Engineer: The surface this binder covers is a patchwork of strands, loops and helices, with aromatic and aliphatic side chains among charged ones. It belongs to protein AW729_05040 from an unclassified Methanosphaera, and the sequence may be just one domain of it.

The target is: MKKDVLTADEGKLALKIVRENILSILNDETYNCEYVLPDVFNEKLGVFVTLNKNNSLRGCIGYPEPYEKLIDALLDVSLAAAFDDPRFNPLTKDEYPDIEVEISVLTKPQRIIVDNYEEYLSKIELGVDGLIIEKGYNRGLFLPQVATEQNWNIEEYLTNLCYKAGLPSDSWMDDDCVLYNFQAQIINE

The starting minibinder, 66 residues long, is: RKRRKKRREFWIQVKFGGRLQQVLIVIDEEDPPEVLAANEAFIAALRAGDDDAAEAAYREVQRLRQ

Here is the predicted structure of the unmutated complex.
Amino acid sequence: MKKDVLTADEGKLALKIVRENILSILNDETYNCEYVLPDVFNEKLGVFVTLNKNNSLRGCIGYPEPYEKLIDALLDVSLAAAFDDPRFNPLTKDEYPDIEVEISVLTKPQRIIVDNYEEYLSKIELGVDGLIIEKGYNRGLFLPQVATEQNWNIEEYLTNLCYKAGLPSDSWMDDDCVLYNFQAQIINE
Amino acid sequence: RKRRKKRREFWIQVKFGGRLQQVLIVIDEEDPPEVLAANEAFIAALRAGDDDAAEAAYREVQRLRQ
Repeated sequence: MKKDVLTADEGKLALKIVRENILSILNDETYNCEYVLPDVFNEKLGVFVTLNKNNSLRGCIGYPEPYEKLIDALLDVSLAAAFDDPRFNPLTKDEYPDIEVEISVLTKPQRIIVDNYEEYLSKIELGVDGLIIEKGYNRGLFLPQVATEQNWNIEEYLTNLCYKAGLPSDSWMDDDCVLYNFQAQIINE
Repeated sequence: RKRRKKRREFWIQVKFGGRLQQVLIVIDEEDPPEVLAANEAFIAALRAGDDDAAEAAYREVQRLRQ
């Protein structure tokens, strides 16, 4: 079930904040966000910031866990995506006009409660639900778009999630394995 | 108080064997040398676009950190 976390105006504000934060660092300044922020920016939510340049990935950093307020996470991951993604050199001022910003805002993960593992098959919606699996020290996560982009059915989604977490492929069937779902709202420039 | 330089954790989106997924990058200069080497191999493979090498290196990082 797709659910918008931010309104259209709130999404535009979030994009503006990301842009201003990055530009401030490029200009050797500290960003001071002076907007009167809607209440949602004070909610603890996960977020990813993706920078694209010429239709190619230029940086993508996120905090899927809702440990920080959305505004604080947004300010942190926007700079990390621009300057700290180890796959790329730090963003330069010359590149800035060529960048396109995308924000993925995540809902809080909720444990999927089941009486038996077969119930997962009816409680997970492909293309809507991101998943987190957790067992002991092992943890894996997929954003909602992953299953659709891979053209997986639900069992394939769960099997690959186990693999990603470093778990046997059928671990999602175990009573001591915990699964969570969450949703993502994609906000593009 | 600045403790962020000691350990950096963030999630990136990668493609392993044509499969899109999100993985945790941990950068901690105090990690054991074998973990540092495996992580460097992982990042180098990502920069080179060598998906198979990146996946193998990522699995080794996971193994070493368990």

How are the candidates judged?

Analyst: Every effect reflects how a structure prediction model scores the interface, so structures and outcomes alike are computed, not measured. Each candidate is made from the working design, the best so far, and compared with it.

Engineer: What happens with L20A in the binder's second strand, together with L46I and R47H in its first helix?

Analyst: That candidate ranks lower. In the starting design, L20 rests against the target's E149 and L46 against its R87, while R47 hydrogen-bonds to the target's N89 and the backbone of P86 and R87. The candidate has no reliable predicted placement, and the blame cannot be divided among its mutations.

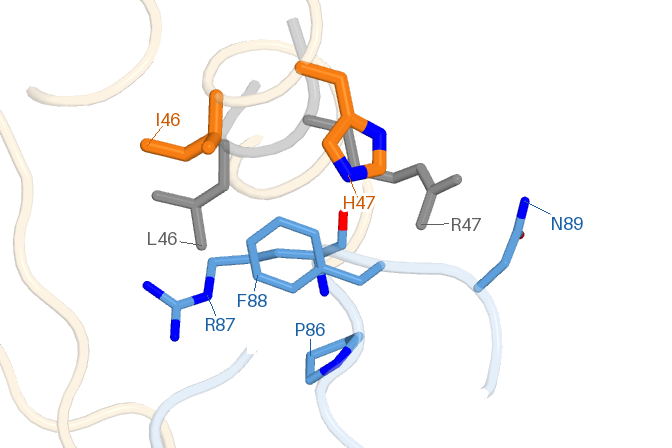
R47H and L46I are shown by target P86, R87, F88 and N89, with old side chains gray, new ones orange and target residues blue. Dashes in these pictures mark polar contacts in a single prediction; the text follows the consensus of the predictions, so the two can differ.

Engineer: And R19L, in the second strand?

Analyst: Computed binding goes up, and the mutation enters the working design. The arginine lies against the target's Q150 and W152. Leucine keeps both neighbors and also reaches target F142, which suggests that this partly aromatic patch prefers a nonpolar side chain to a charged one.

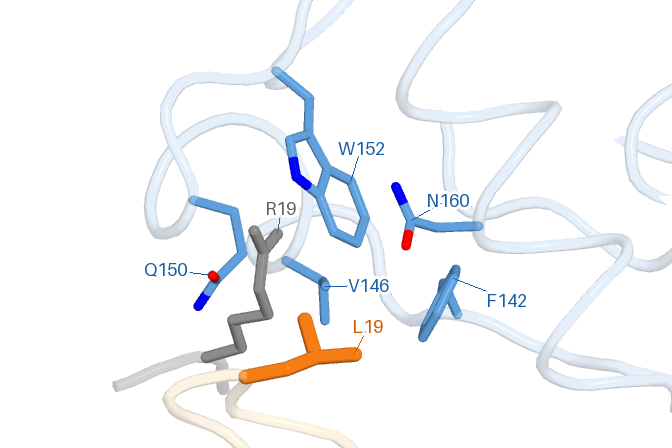
R19L is shown with target F142, Q150 and W152.

Engineer: What about Q21R, farther along that strand?

Analyst: It ranks far lower. The glutamine touches the target's F142 and K164 and hydrogen-bonds to that lysine. With arginine, the model cannot place the binder confidently. Putting a positive charge beside a lysine, in place of a hydrogen-bond acceptor, is a plausible cause.

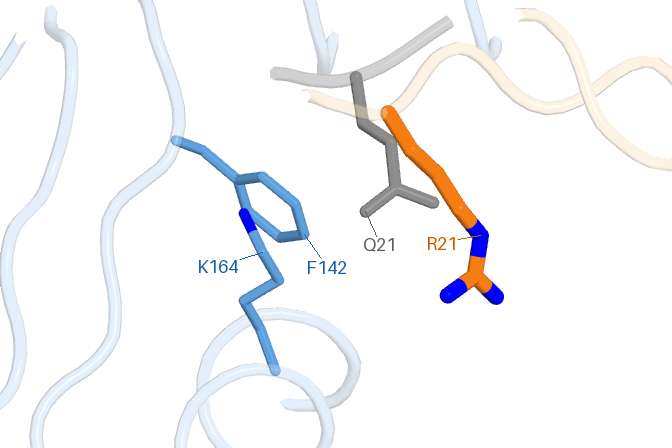
Q21R appears beside target F142 and K164.

Engineer: How does I12M, in the first strand, fare?

Analyst: It is far superior by the score and is carried forward. In the working design, isoleucine touches only the target's I61, whereas methionine spans I61, P86 and R87. Its longer, unbranched chain probably fits better between the target's strand and loop. Next door, binder Q13 gains a backbone-to-backbone hydrogen bond with target C60 and a hydrogen bond to target Q145.

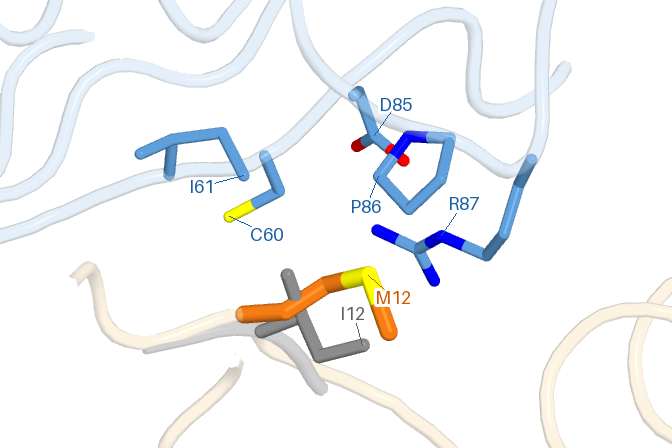
I12M is drawn with target C60, I61, P86 and R87.

Engineer: What of R8K, Q22H and R47D together, spread over both strands and the first helix?

Analyst: Computed binding goes down sharply. Beforehand, binder R8 forms salt bridges with target D76 and D84. Binder Q22 nestles against target F48 and L143, with hydrogen bonds to L143 and K164, and binder R47 holds the target's backbone at P86 and R87. No trustworthy arrangement emerges afterward, so no single mutation can be held responsible.

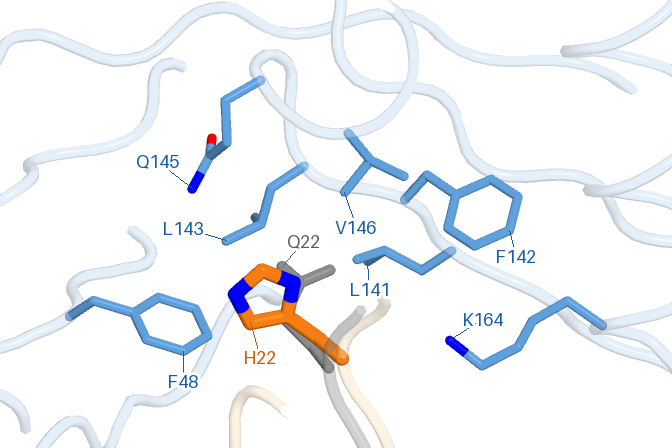
Q22H is shown among target residues including F48, L143 and K164.

Engineer: And K15G, in the first strand?

Analyst: The candidate is far inferior by the score. The lysine only grazes the target's E149, and glycine makes no lasting contact. Elsewhere, binder Q13 loses its bond to target Q145 and binder L20 leaves E149, although the first strand gains some packing. Glycine's flexibility may unsettle the strand, but that is an inference.

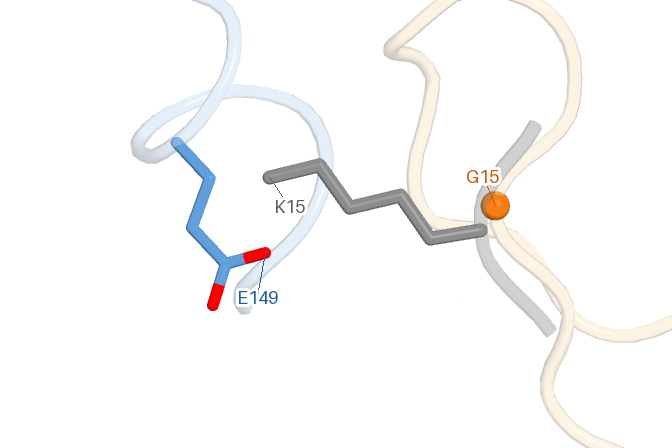
K15G is shown with target E149.

Engineer: What does R4V do, in the loop near the binder's N terminus?

Analyst: It ranks far lower. Neither arginine nor valine contacts the target consistently. Binder Q13 and L20 lose the same contacts as with K15G while other packing appears, so the contacts offer no clear explanation for so large a drop.

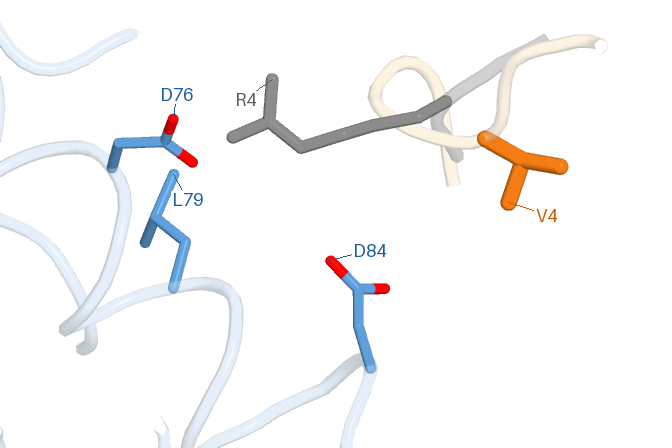
R4V is drawn with target D76, L79 and D84.

Engineer: How about R47N, in the first helix?

Analyst: This candidate ranks higher and becomes the working design. Arginine leans on the target's R87 and bonds to the backbone of P86 and R87. Asparagine keeps just the bond to the R87 backbone, and binder F10 picks up target A80. Removing a positive charge beside the target's arginine may help, even with less contact.

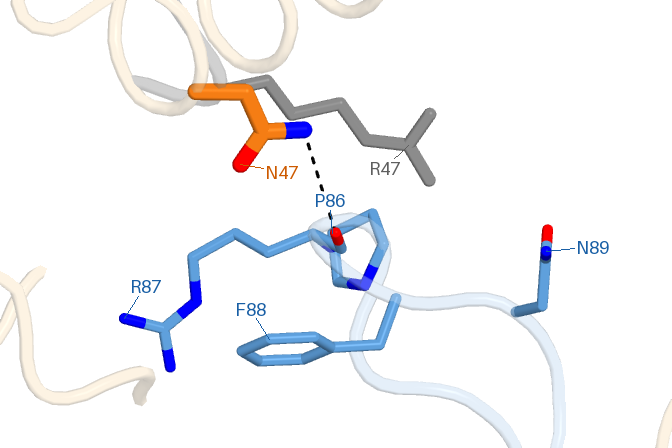
R47N appears by target P86, R87, F88 and N89.

Engineer: What if L19R returns arginine to the second strand?

Analyst: Computed binding goes down steeply. Leucine covers the target's Q150 and W152, but arginine now touches only Q150. The binder also loses F10's contact with target A80, a salt bridge from K15 to target E149, and Q21's bond to target K164. This again suggests a nonpolar preference beside the target's tryptophan.

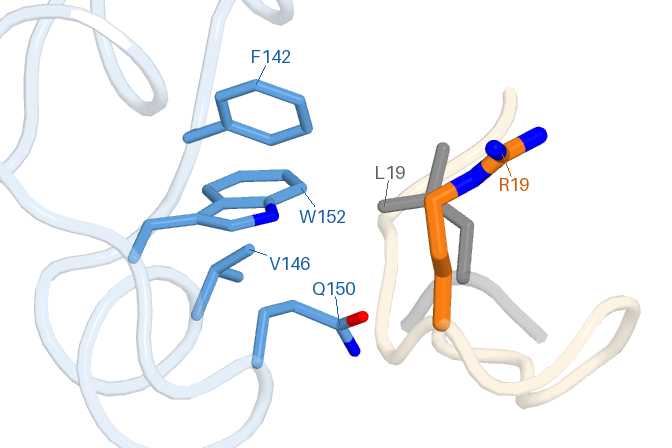
L19R is shown with target F142, V146, Q150 and W152.

Engineer: And M12H, in the first strand?

Analyst: By the score, it is far inferior. Methionine fits against the target's I61, P86 and R87, while histidine leaves the binder's position uncertain. A rigid, polar ring probably cannot stand in for a flexible, nonpolar chain here.

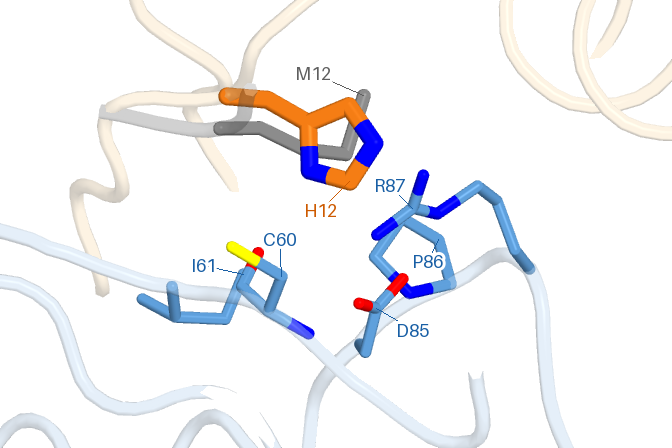
M12H is drawn with target I61, D85, P86 and R87.

Engineer: What comes of N39Q in the first helix, with R59A and V61L in the second?

Analyst: The candidate ranks higher, and all three mutations join the working design. None of these positions has a stable contact with the target just before or after the change. Binder I25 gains contact with target P86, and binder I43 loses contact with target R87. Any benefit seems indirect and cannot be credited to one mutation.

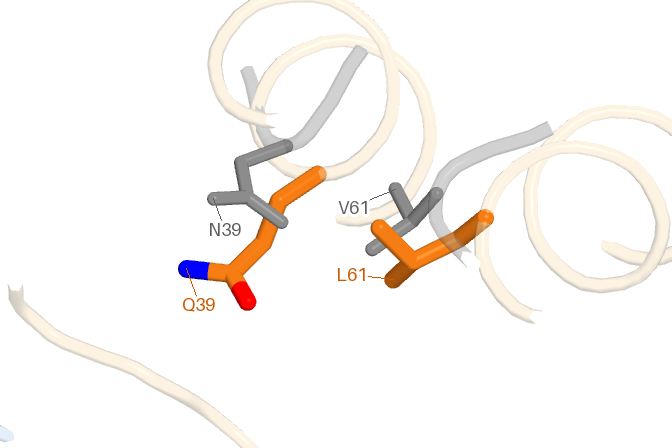
N39Q and V61L are shown, with no target residue near enough to draw.

Engineer: How does K15R, in the first strand, compare?

Analyst: It ranks about level, so lysine stays. Either side chain forms a salt bridge with the target's E149. Binder Q13 loses its bond to target Q145, binder L20 leaves E149, and binder Q22 loses its bond to the backbone of target L143. The Q13 and L20 losses also accompany K15G and R4V, so they are unlikely to explain those drops alone.

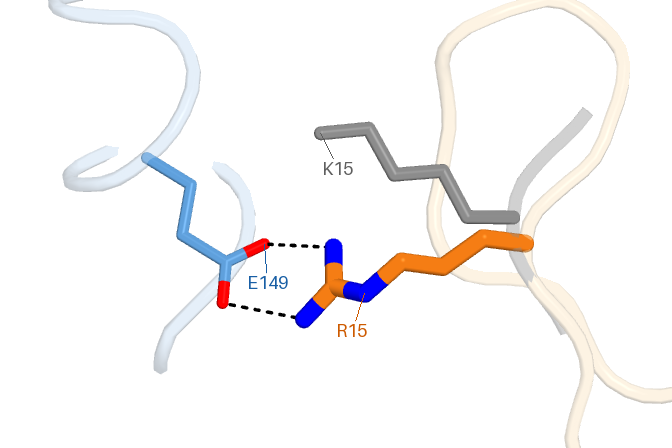
K15R appears beside target E149.

Engineer: What about W11V and M12D in the first strand, plus G18S in the loop between the strands?

Analyst: That combination ranks far lower. Binder W11 lies against target F48 and P64 and pairs its backbone with G62. Binder M12 spans target I61, P86 and R87, and the backbone of binder G18 bonds to target Q150. The candidate has no dependable placement. A lost aromatic ring, a charge in a nonpolar site or a strained turn could each contribute.

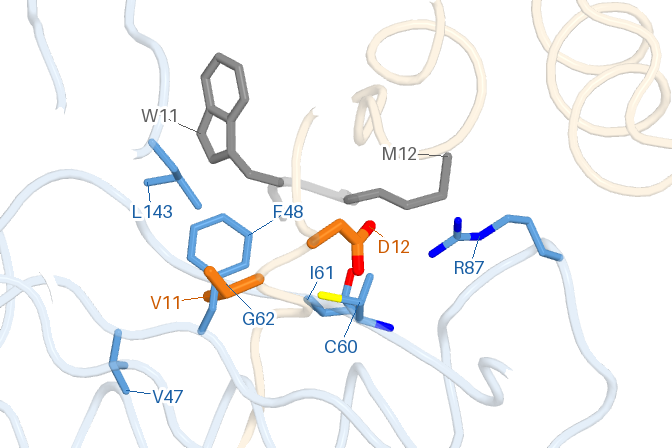
W11V and M12D, laid onto the earlier design's pose, are shown with target F48, I61, G62 and R87.

Engineer: And Q21I, in the second strand?

Analyst: Computed binding goes down. Isoleucine trades glutamine's hydrogen bond to the target's K164 for packing against its F142, and binder I25 slips off target P86. Taken with Q21R, this suggests that the position favors a side chain able to accept a hydrogen bond from the lysine.

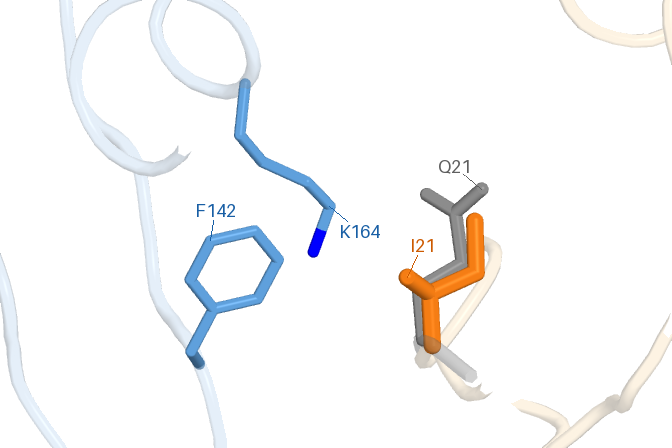
Q21I is drawn with target F142 and K164.

Engineer: What does L19Q do, in the same strand?

Analyst: It is far inferior by the score. Glutamine touches the target's Q150 and W152, as leucine does, and even adds a hydrogen bond to target N160. Since arginine also trails leucine, nonpolar character appears to matter more here than an extra bond.

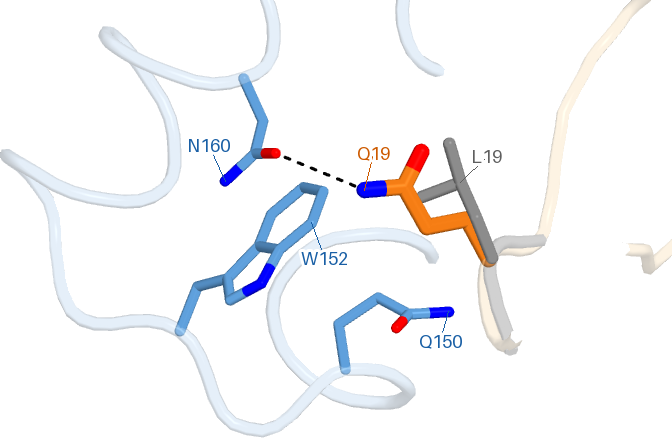
L19Q is shown with target Q150, W152 and N160.

Engineer: Which design is best overall?

Analyst: It is the one carrying I12M, R19L, N39Q, R47N, R59A and V61L. It ranks far higher than the start, and its interface is predicted with confidence.

Its sequence is: RKRRKKRREFWMQVKFGGLLQQVLIVIDEEDPPEVLAAQEAFIAALNAGDDDAAEAAYAELQRLRQ

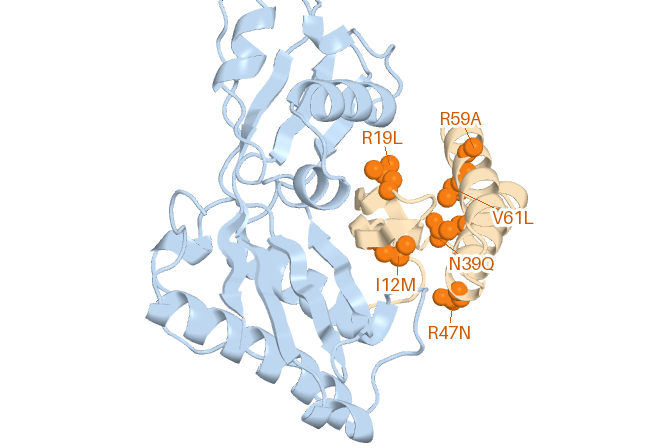
The final complex shows the target in pale blue and the binder in pale orange, with side chains that differ from the start as orange spheres.

Engineer: So what does this target want from a binder?

Analyst: The predictions favor a first strand that pairs its backbone with the target's C60 and G62 through binder Q13 and W11. Aromatic F10 and W11 cover the target's F48, I61, Y63 and P64, though no candidate isolates either. The clearest preferences are for flexible, nonpolar methionine at binder position 12, against target I61, P86 and R87, and for leucine at binder position 19, against target Q150 and W152.

Among polar residues, they favor glutamine at binder position 21, facing target K164, and lysine or arginine at position 15, facing target E149. Asparagine is preferred to arginine at position 47, although it holds no steady contact in the final complex. Binder R8 pairs with target D84, binder Q22 with target L143, and binder I25, I43 and L46 line the target's loop at P86 and R87, but their separate worth is untested.

The predictions argue against histidine at binder position 12, arginine or glutamine at 19, arginine or isoleucine at 21, glycine at 15 and, for reasons the contacts leave open, valine at 4.